# Minibinder replacements against a Bacteroidota heme-binding protein

The binder covers a helix, a neighbouring strand and the adjoining loops on a heme-binding protein from Bacteroidota. This surface combines nonpolar side chains, charged residues and exposed strand backbone.

Target sequence: MYTVEKISSEQALKLISFCVEKMKKLNRSAAISVCGPEGELVAFVRMDGTSPAASRIAQNKAYTSAIDRTPTSKMGERMRGKDNPAFWGDERVTGFGGGVPITQNGKVIGAIGVSGLPEADDEKLANDAVMSVFKQQN

Starting minibinder, 69 residues: MKLSREEKVARAQAAVERFLADLRRRDPEAAATISGVEIVRDGDPRALFELRGGKATLIGTKDVPDPRQ

Co-folded model of the target and the binder:
């Protein structure tokens, strides 16, 4: 028997709050999704003006990062290489950067996905949010 | 273990309202940009909230009537 630590809904909402504040300062809209370590949704927020596609993509970024335990930009590198994306057997898996895992005590407790900026900026915002709430050093 | 479904929804709504109030205190313009919030507490049903005039209204876990229809 082992236990799995999971991000709380309160912690998820703190991450989302950080992202919304930053997006407003940029005068941009985003969808932000936070999930547990098995990809199960914990909290999701959509800002006005965010496309339906961005909403789905943010959720897929969080999901992918949680189950693969890596940033989705790394998945994107694999997909542009020799990997056939269809071999994952899961349509939610995405290589769009902007999903990052949330790690505590060496274990993934969830993941966050941001969609609304260029991929590198989405990823930076996601990392900054995790650093702000969990004070992790990458 | 013995929370009713109504009590679970009430706690979800309280969490969303606290999130909005806290964000509104720090950045009211940012808080005003949020149109929808979804939350899943402890594996309970997903609760969907519509934000209107700064008020969170539950619009679904499954069959919640939409007042705009």
């Amino acid at each position: 028997m082992y236990t799995v630590e999971k991000i709380s809904s309160e912690q998820a909402l703190k991450l989302i709050s950080f992202c919304v504040e930053k997006m407003k300062k940029l005068n941009r809209s985003a969808a932000i999704s936070v999930c547990g370590p098995e990809g199960e949704l914990v909290a999701f927020v959509r800002m006005d003006g965010t496309s339906p596609a961005a909403s789905r993509i943010a959720q897929n970024k969080a999901y992918t990062s949680a189950i693969d335990r890596t940033p989705t930009s790394k998945m994107g590198e694999r997909m542009r290489g020799k990997d056939n994306p269809a071999f994952w057997g899961d349509e939610r898996v995405t290589g769009f950067g902007g999903g990052v895992p949330i790690t505590q005590n060496g274990k993934v407790i969830g993941a966050i996905g941001v969609s609304g900026l260029p991929e590198a900026d989405d990823e930076k915002l996601a990392n900054d949010a995790v650093m702000s709430v969990f004070k992790q050093q990458n | 273990m013995k929370l009713s479904r109504e009590e679970k929804v009430a706690r979800a709504q309280a969490a969303v309202e606290r999130f909005l109030a806290d964000l509104r205190r720090r950045d009211p313009e940012a808080a005003a940009t949020i149109s929808g919030v979804e939350i899943v507490r402890d594996g309970d049903p997903r609760a969907l909230f519509e934000l209107r005039g700064g008020k969170a209204t539950l619009i679904g876990t499954k069959d919640v009537p939409d007042p705009r229809q």

All structures and effects on binding described here are computed predictions, not measurements.

At the start, the binder's first two helices meet the target helix that includes S9 to K24, while its first strand runs alongside target L41 to R46. Each variant is built on the running best and compared with it. Residues belong to the binder unless marked as the target's.

## V37F

The predicted verdict on the V37F variant is an impaired binder. V37, in the first strand, rests against target V45. Phenylalanine keeps that contact and also reaches target L13, but the first helix loses ground: R18 gives up its salt bridge to target E10, F19 leaves target V45, and L23 leaves target V20. The larger ring may crowd the space that strand and helix share. The starting design remains the running best.

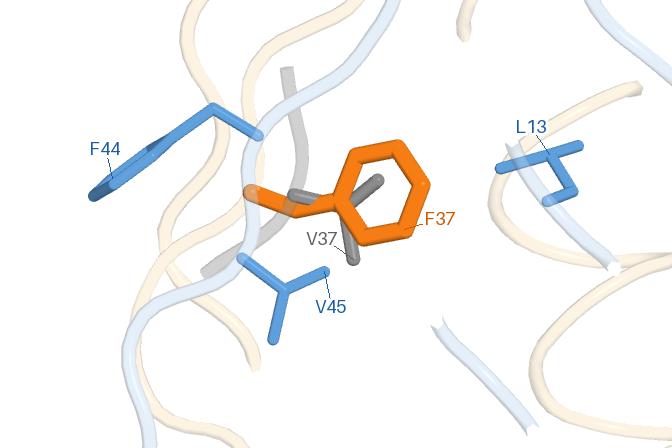
V37F beside target L13, F44 and V45, with the old side chain gray, the new one orange and target residues blue. In every panel, a dashed line is a polar contact in that particular model; a bond that most other predictions lack is treated as absent in the text.

## F19L, R26T and E38V

Evaluated together, F19L, R26T and E38V give a design predicted to bind far more weakly than the running best. In the first helix, F19 lies against target L13, I16, S17 and V45, while R26 hydrogen-bonds to target S17 and forms a salt bridge with target E21. In the strand, E38 pairs its backbone with target F44.

The variant cannot be placed reliably on the target. Shorter side chains could weaken both the nonpolar packing and the polar links, but no single replacement can be blamed. None is kept.

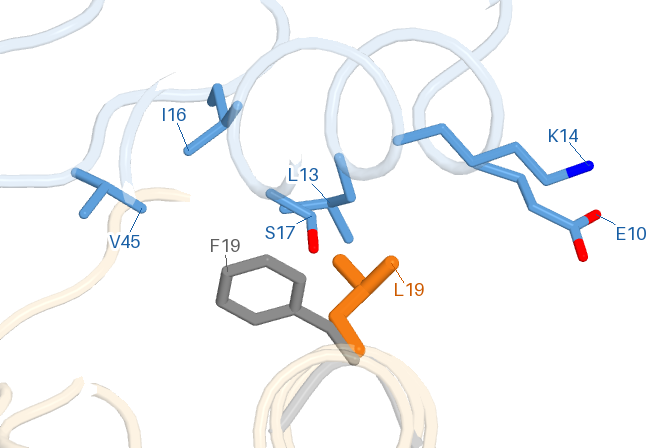
F19L near target L13, I16, S17 and V45, with the variant laid onto the earlier design's pose.

## L23R

L23R modifies the first helix, and predicted affinity for the target falls sharply. L23 ordinarily sits against target V20 and E21, whereas the arginine variant has no dependable bound arrangement. Although arginine could in principle pair with that glutamate, the result suggests that nonpolar cover beside target V20 is worth more. Leucine stays.

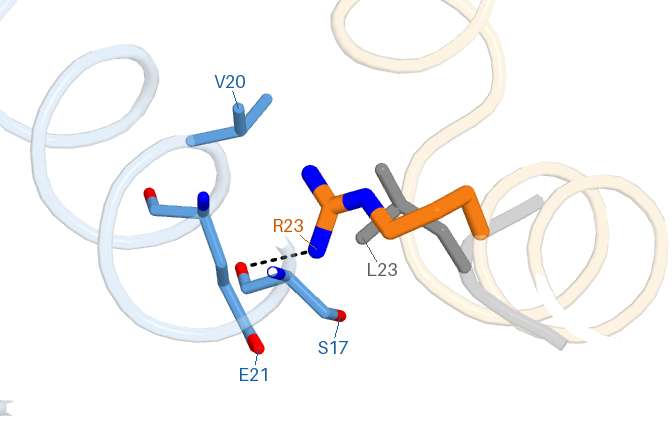
L23R beside target S17, V20 and E21.

## R26H, I34F and E38H

The binder with R26H, I34F and E38H is predicted to underperform the running best by a wide margin. I34 sits in the loop before the first strand and touches target V20 and V45, spanning the target's helix and strand. Phenylalanine may be too bulky there, and histidine at position 26 lacks arginine's reach and steady charge for pairing with target E21. E38H also alters the side chain lying on target F44. With no trustworthy placement and three simultaneous replacements, the cause stays open, and all three are dropped.

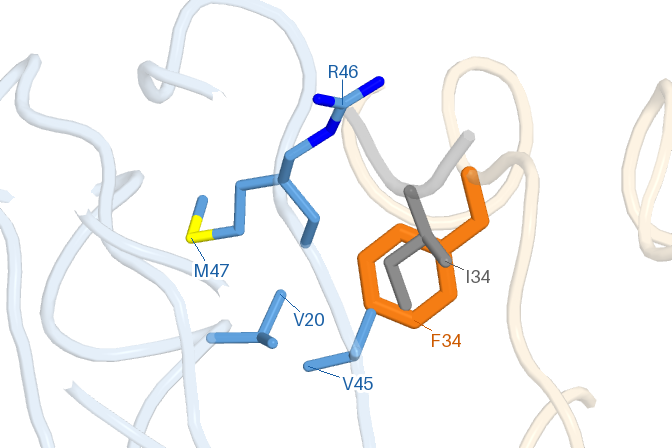
I34F among target V20, V45, R46 and M47.

## F19Q

Modelled binding after F19Q is far weaker. The replacement puts a polar amide where an aromatic ring covers target L13, I16, S17 and V45, and no convincing complex emerges. This largely nonpolar patch probably offers glutamine too little in return for shedding its water. F19 is retained.

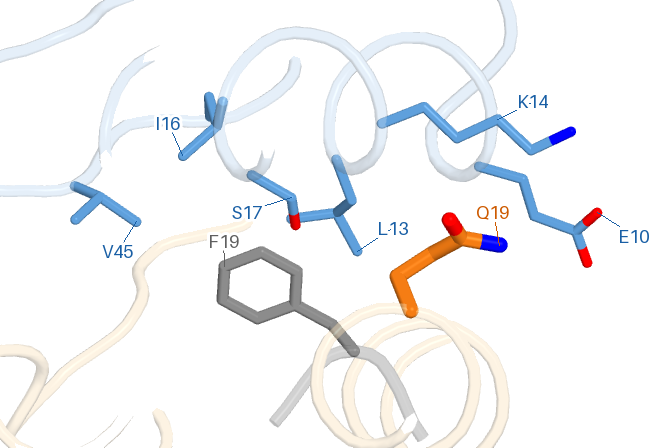
F19Q facing target L13, I16, S17 and V45.

## L23S

With L23S applied, binding to the target is expected to be reduced. Serine makes no lasting contact where leucine touches target V20 and E21, and F19 also loses target I16. Nearby, D27 now packs against target E21 without the close approach of their like charges, but this does not make up the difference. Serine is probably too short and polar to fill leucine's place, and the variant is set aside.

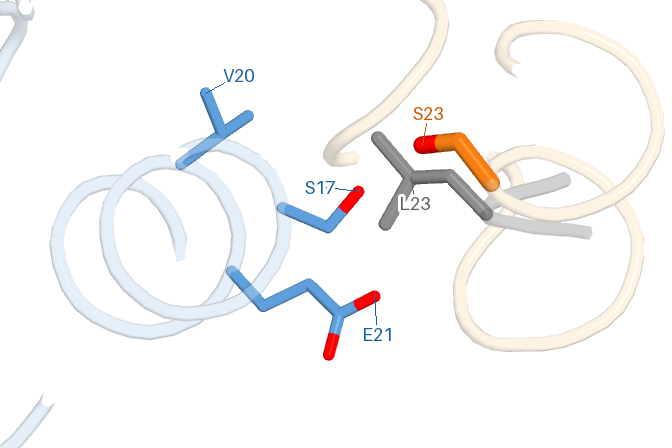
L23S next to target S17, V20 and E21.

## T33S

For the T33S variant, the computed verdict is an improved binder. In the second helix, T33 touches target K24 and M47 and forms a backbone hydrogen bond with target D48. Serine, one methyl group smaller, keeps all but the contact with target M47. E29 gains a contact with target K24, while L23 loses target V20 and S35 loses its hydrogen bond to target D48.

The smaller side chain may let the helix settle differently, though these contacts do not clearly explain the gain. T33S is carried forward.

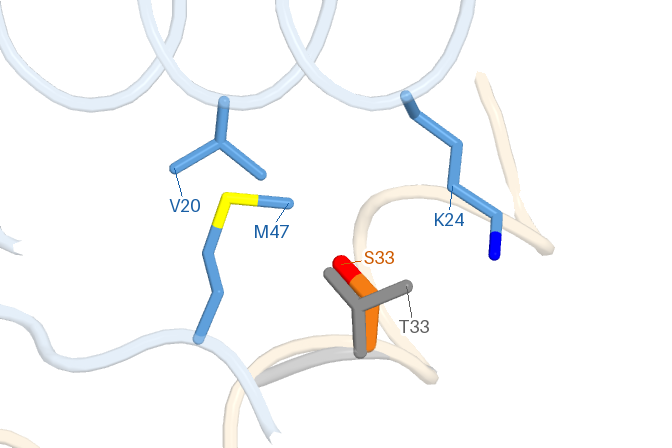
T33S beside target V20, K24 and M47.

## R68H

Evaluated on this background, R68H is predicted to bind about as strongly as the running best. Position 68 lies in a loop near the binder's C terminus, where neither arginine nor histidine holds on to the target. S35 picks up a hydrogen bond to target R46 without evident benefit. The running best is unchanged.

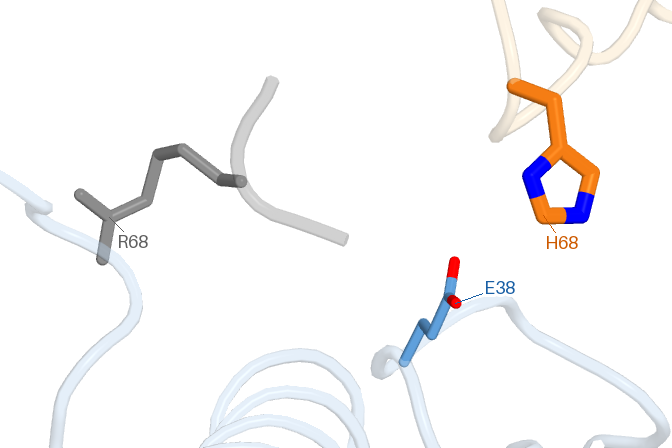
R68H and target E38, with the old binder laid onto the new pose.

## I39L

I39L modifies the first strand, and computed affinity holds roughly steady. Isoleucine touches target S9, while leucine, which branches farther from the backbone, also reaches target L13 and A43. Both nonpolar shapes appear to fit, and the wider contact brings no clear advantage. The running best keeps I39.

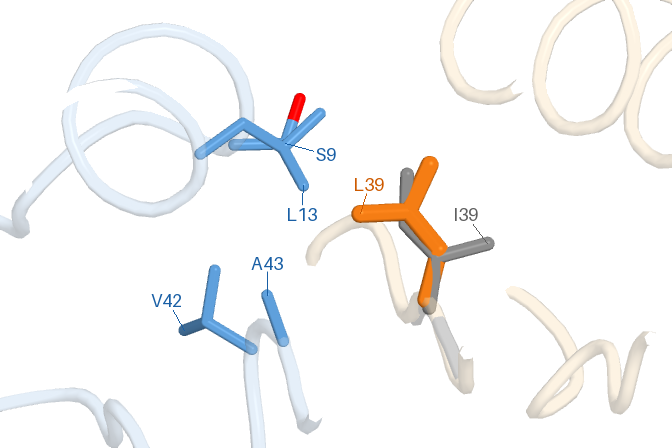
I39L among target S9, L13, V42 and A43.

## L23H, V37E and E38K

The binder with L23H, V37E and E38K falls far short of the running best in predicted binding. Beforehand, L23 touches target E21, V37 rests on target V45, and E38 pairs with target F44. Afterwards, the binder's position is uncertain. A carboxylate against valine is plausibly costly, as is another polar residue at position 23, but these effects cannot be separated from the charge reversal at position 38. All three are discarded.

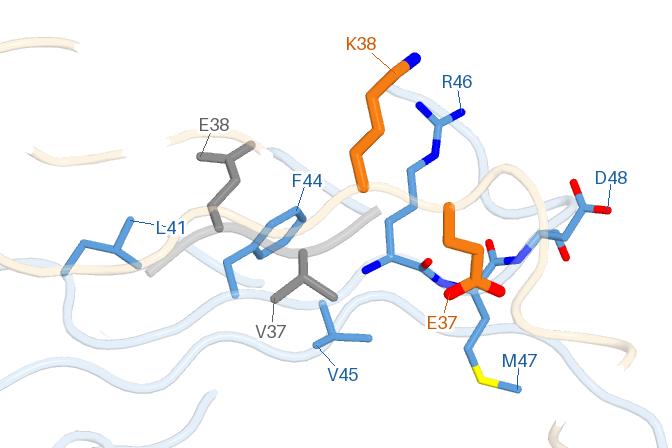
E38K and V37E near target L41, F44, V45 and R46, with the variant laid onto the earlier design's pose.

## A15M, D27M and V37N

Predicted binding after A15M, D27M and V37N is much weaker. A15, in the first helix, only grazes target E10 and L13, and loop residue D27 sits near the like charge of target E21. Removing that repulsion looks helpful in principle, yet the variant finds no well-defined position on the target. Methionine may crowd position 15, or asparagine may be a poor partner for target V45. The contributions are unresolved, and none of the replacements is kept.

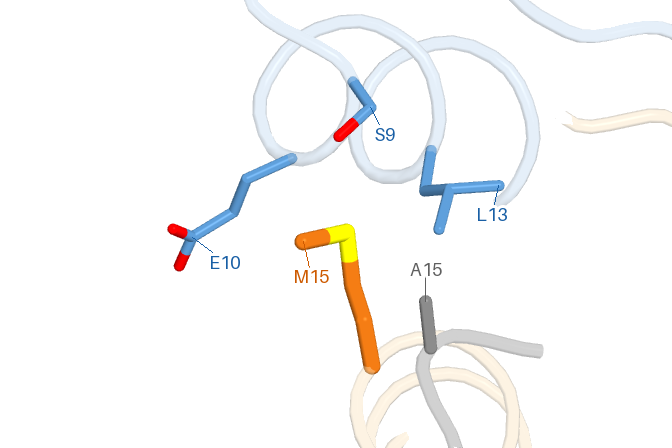
A15M beside target S9, E10 and L13.

## A47T

With A47T applied, modelled binding to the target is enhanced. Position 47 is in the second strand, and neither alanine nor threonine makes a persistent target contact. Elsewhere, I34 gains target M47 and S35 recovers its hydrogen bond to target D48. Meanwhile F19 loses target V45, A30 loses target E21, and S35 loses its backbone pairing with target R46.

Threonine generally suits strands, so an indirect effect through the binder's fold is plausible but unproven. A47T joins T33S in the running best.

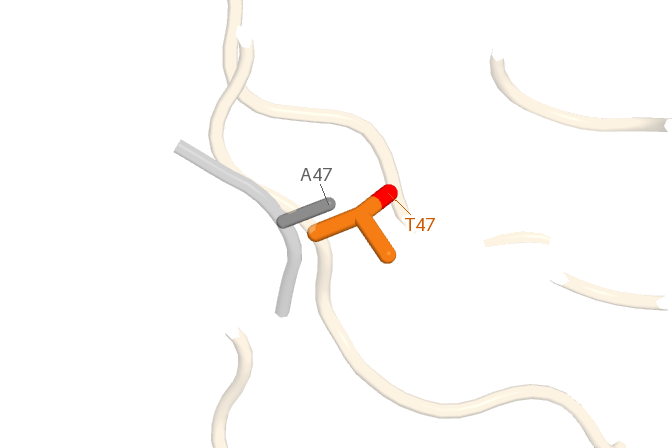
A47T, with no target residue close enough to be drawn.

## L23D

The L23D variant receives a predicted verdict of severely impaired binding. In the running best, L23 lies against target V20, but with aspartate no reliable complex is obtained. A short, negative side chain would remove nonpolar cover and add charge near target E21. Together with the arginine and serine results, this points to a need for nonpolar bulk, and L23 stays.

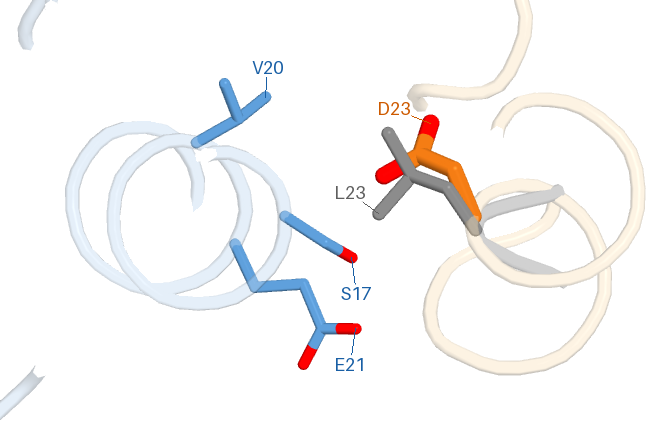
L23D near target S17, V20 and E21, with the variant laid onto the earlier design's pose.

## R26K, S33E and E38L

Evaluated as a set, R26K, S33E and E38L yield a design expected to bind far more weakly than the running best. Its placement is too uncertain to assign new contacts. Lysine keeps the positive charge but may not reproduce arginine's links to both target S17 and E21. Glutamate at position 33 adds bulk and charge where serine meets target K24 and the acidic target D48, and leucine changes the side chain on target F44. Any of these could contribute, and the set is dropped.

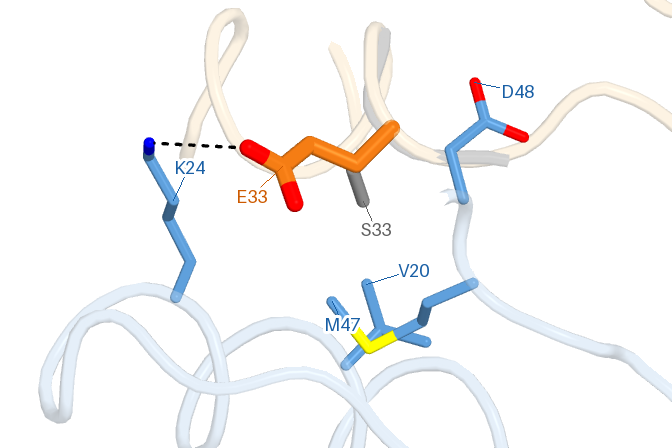
S33E among target V20, K24, M47 and D48.

## R68H again

R68H now modifies the binder carrying T33S and A47T, and predicted affinity stays about level. Once again, neither side chain has a stable contact with the target, consistent with a position outside the interface. The running best stays as it is.

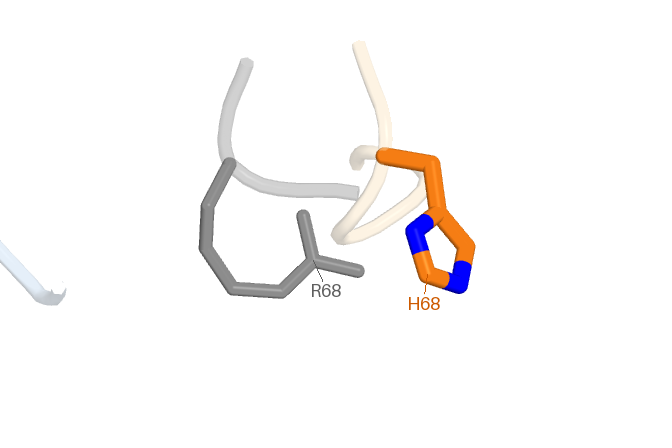
R68H, with the old binder laid onto the new pose and no target residue close enough to be drawn.

## I39L, R46K and R68H

The binder with I39L, R46K and R68H is predicted to outbind the running best. L39 again keeps target S9 and adds target L13 and A43. In the second strand, the binder's R46 rests on target L41, which the lysine only brushes. Position 68 still has no sustained contact.

I39L alone makes little difference on an earlier background, as does R68H on this one, and R46K is never tested alone. The gain therefore belongs to the combination, and the contacts do not settle its cause. All three are carried forward.

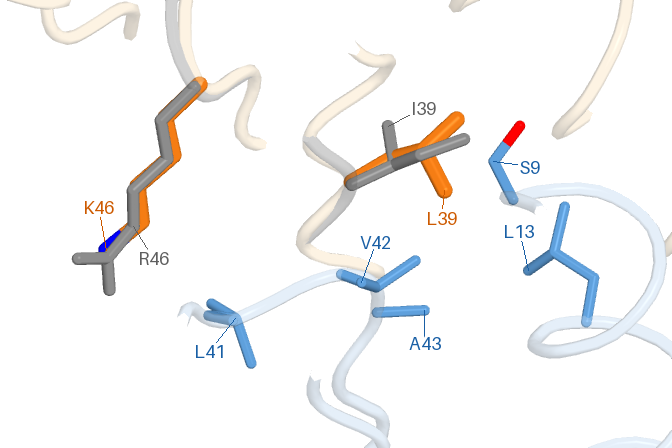
I39L and R46K with target S9, L13, L41, V42 and A43.

## The resulting design

The best design overall carries T33S, I39L, R46K, A47T and R68H. Its predicted binding is far better than that of the starting design, and its interface is modelled with confidence.

Final sequence: MKLSREEKVARAQAAVERFLADLRRRDPEAAASISGVELVRDGDPKTLFELRGGKATLIGTKDVPDPHQ

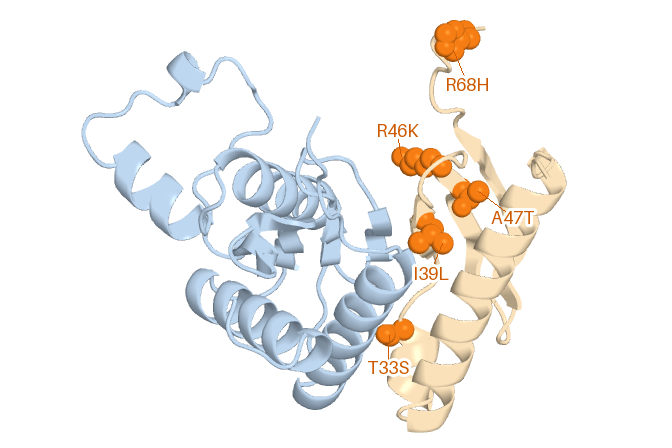
The whole final complex, with the target pale blue, the binder pale orange and side chains that differ from the start as orange spheres.

## What this target wants from a binder

The predictions favor a nonpolar centre, with aromatic F19 over target L13 and I16, aliphatic L23 on target V20, and compact V37 on target V45. Single replacements support all three. I34 and L39 extend this packing across the target's helix and strand, though isoleucine also serves at position 39.

Around that centre, the favored designs keep the backbones of E38 and V40 paired with target F44 and V42, along with salt bridges from R18 to target E10 and from R26 to target E21. None of these is tested in isolation. Small, polar serine is preferred to threonine at position 33, beside target K24 and D48, and threonine is preferred to alanine at position 47 despite making no steady contact.

The predictions disfavor glutamine at position 19, charged or small polar residues at 23, and a bulky ring at 37. Polar residues at 37 and replacements at 26, 34 and 38 also warrant caution, although they appear only in combinations predicted to bind much more weakly.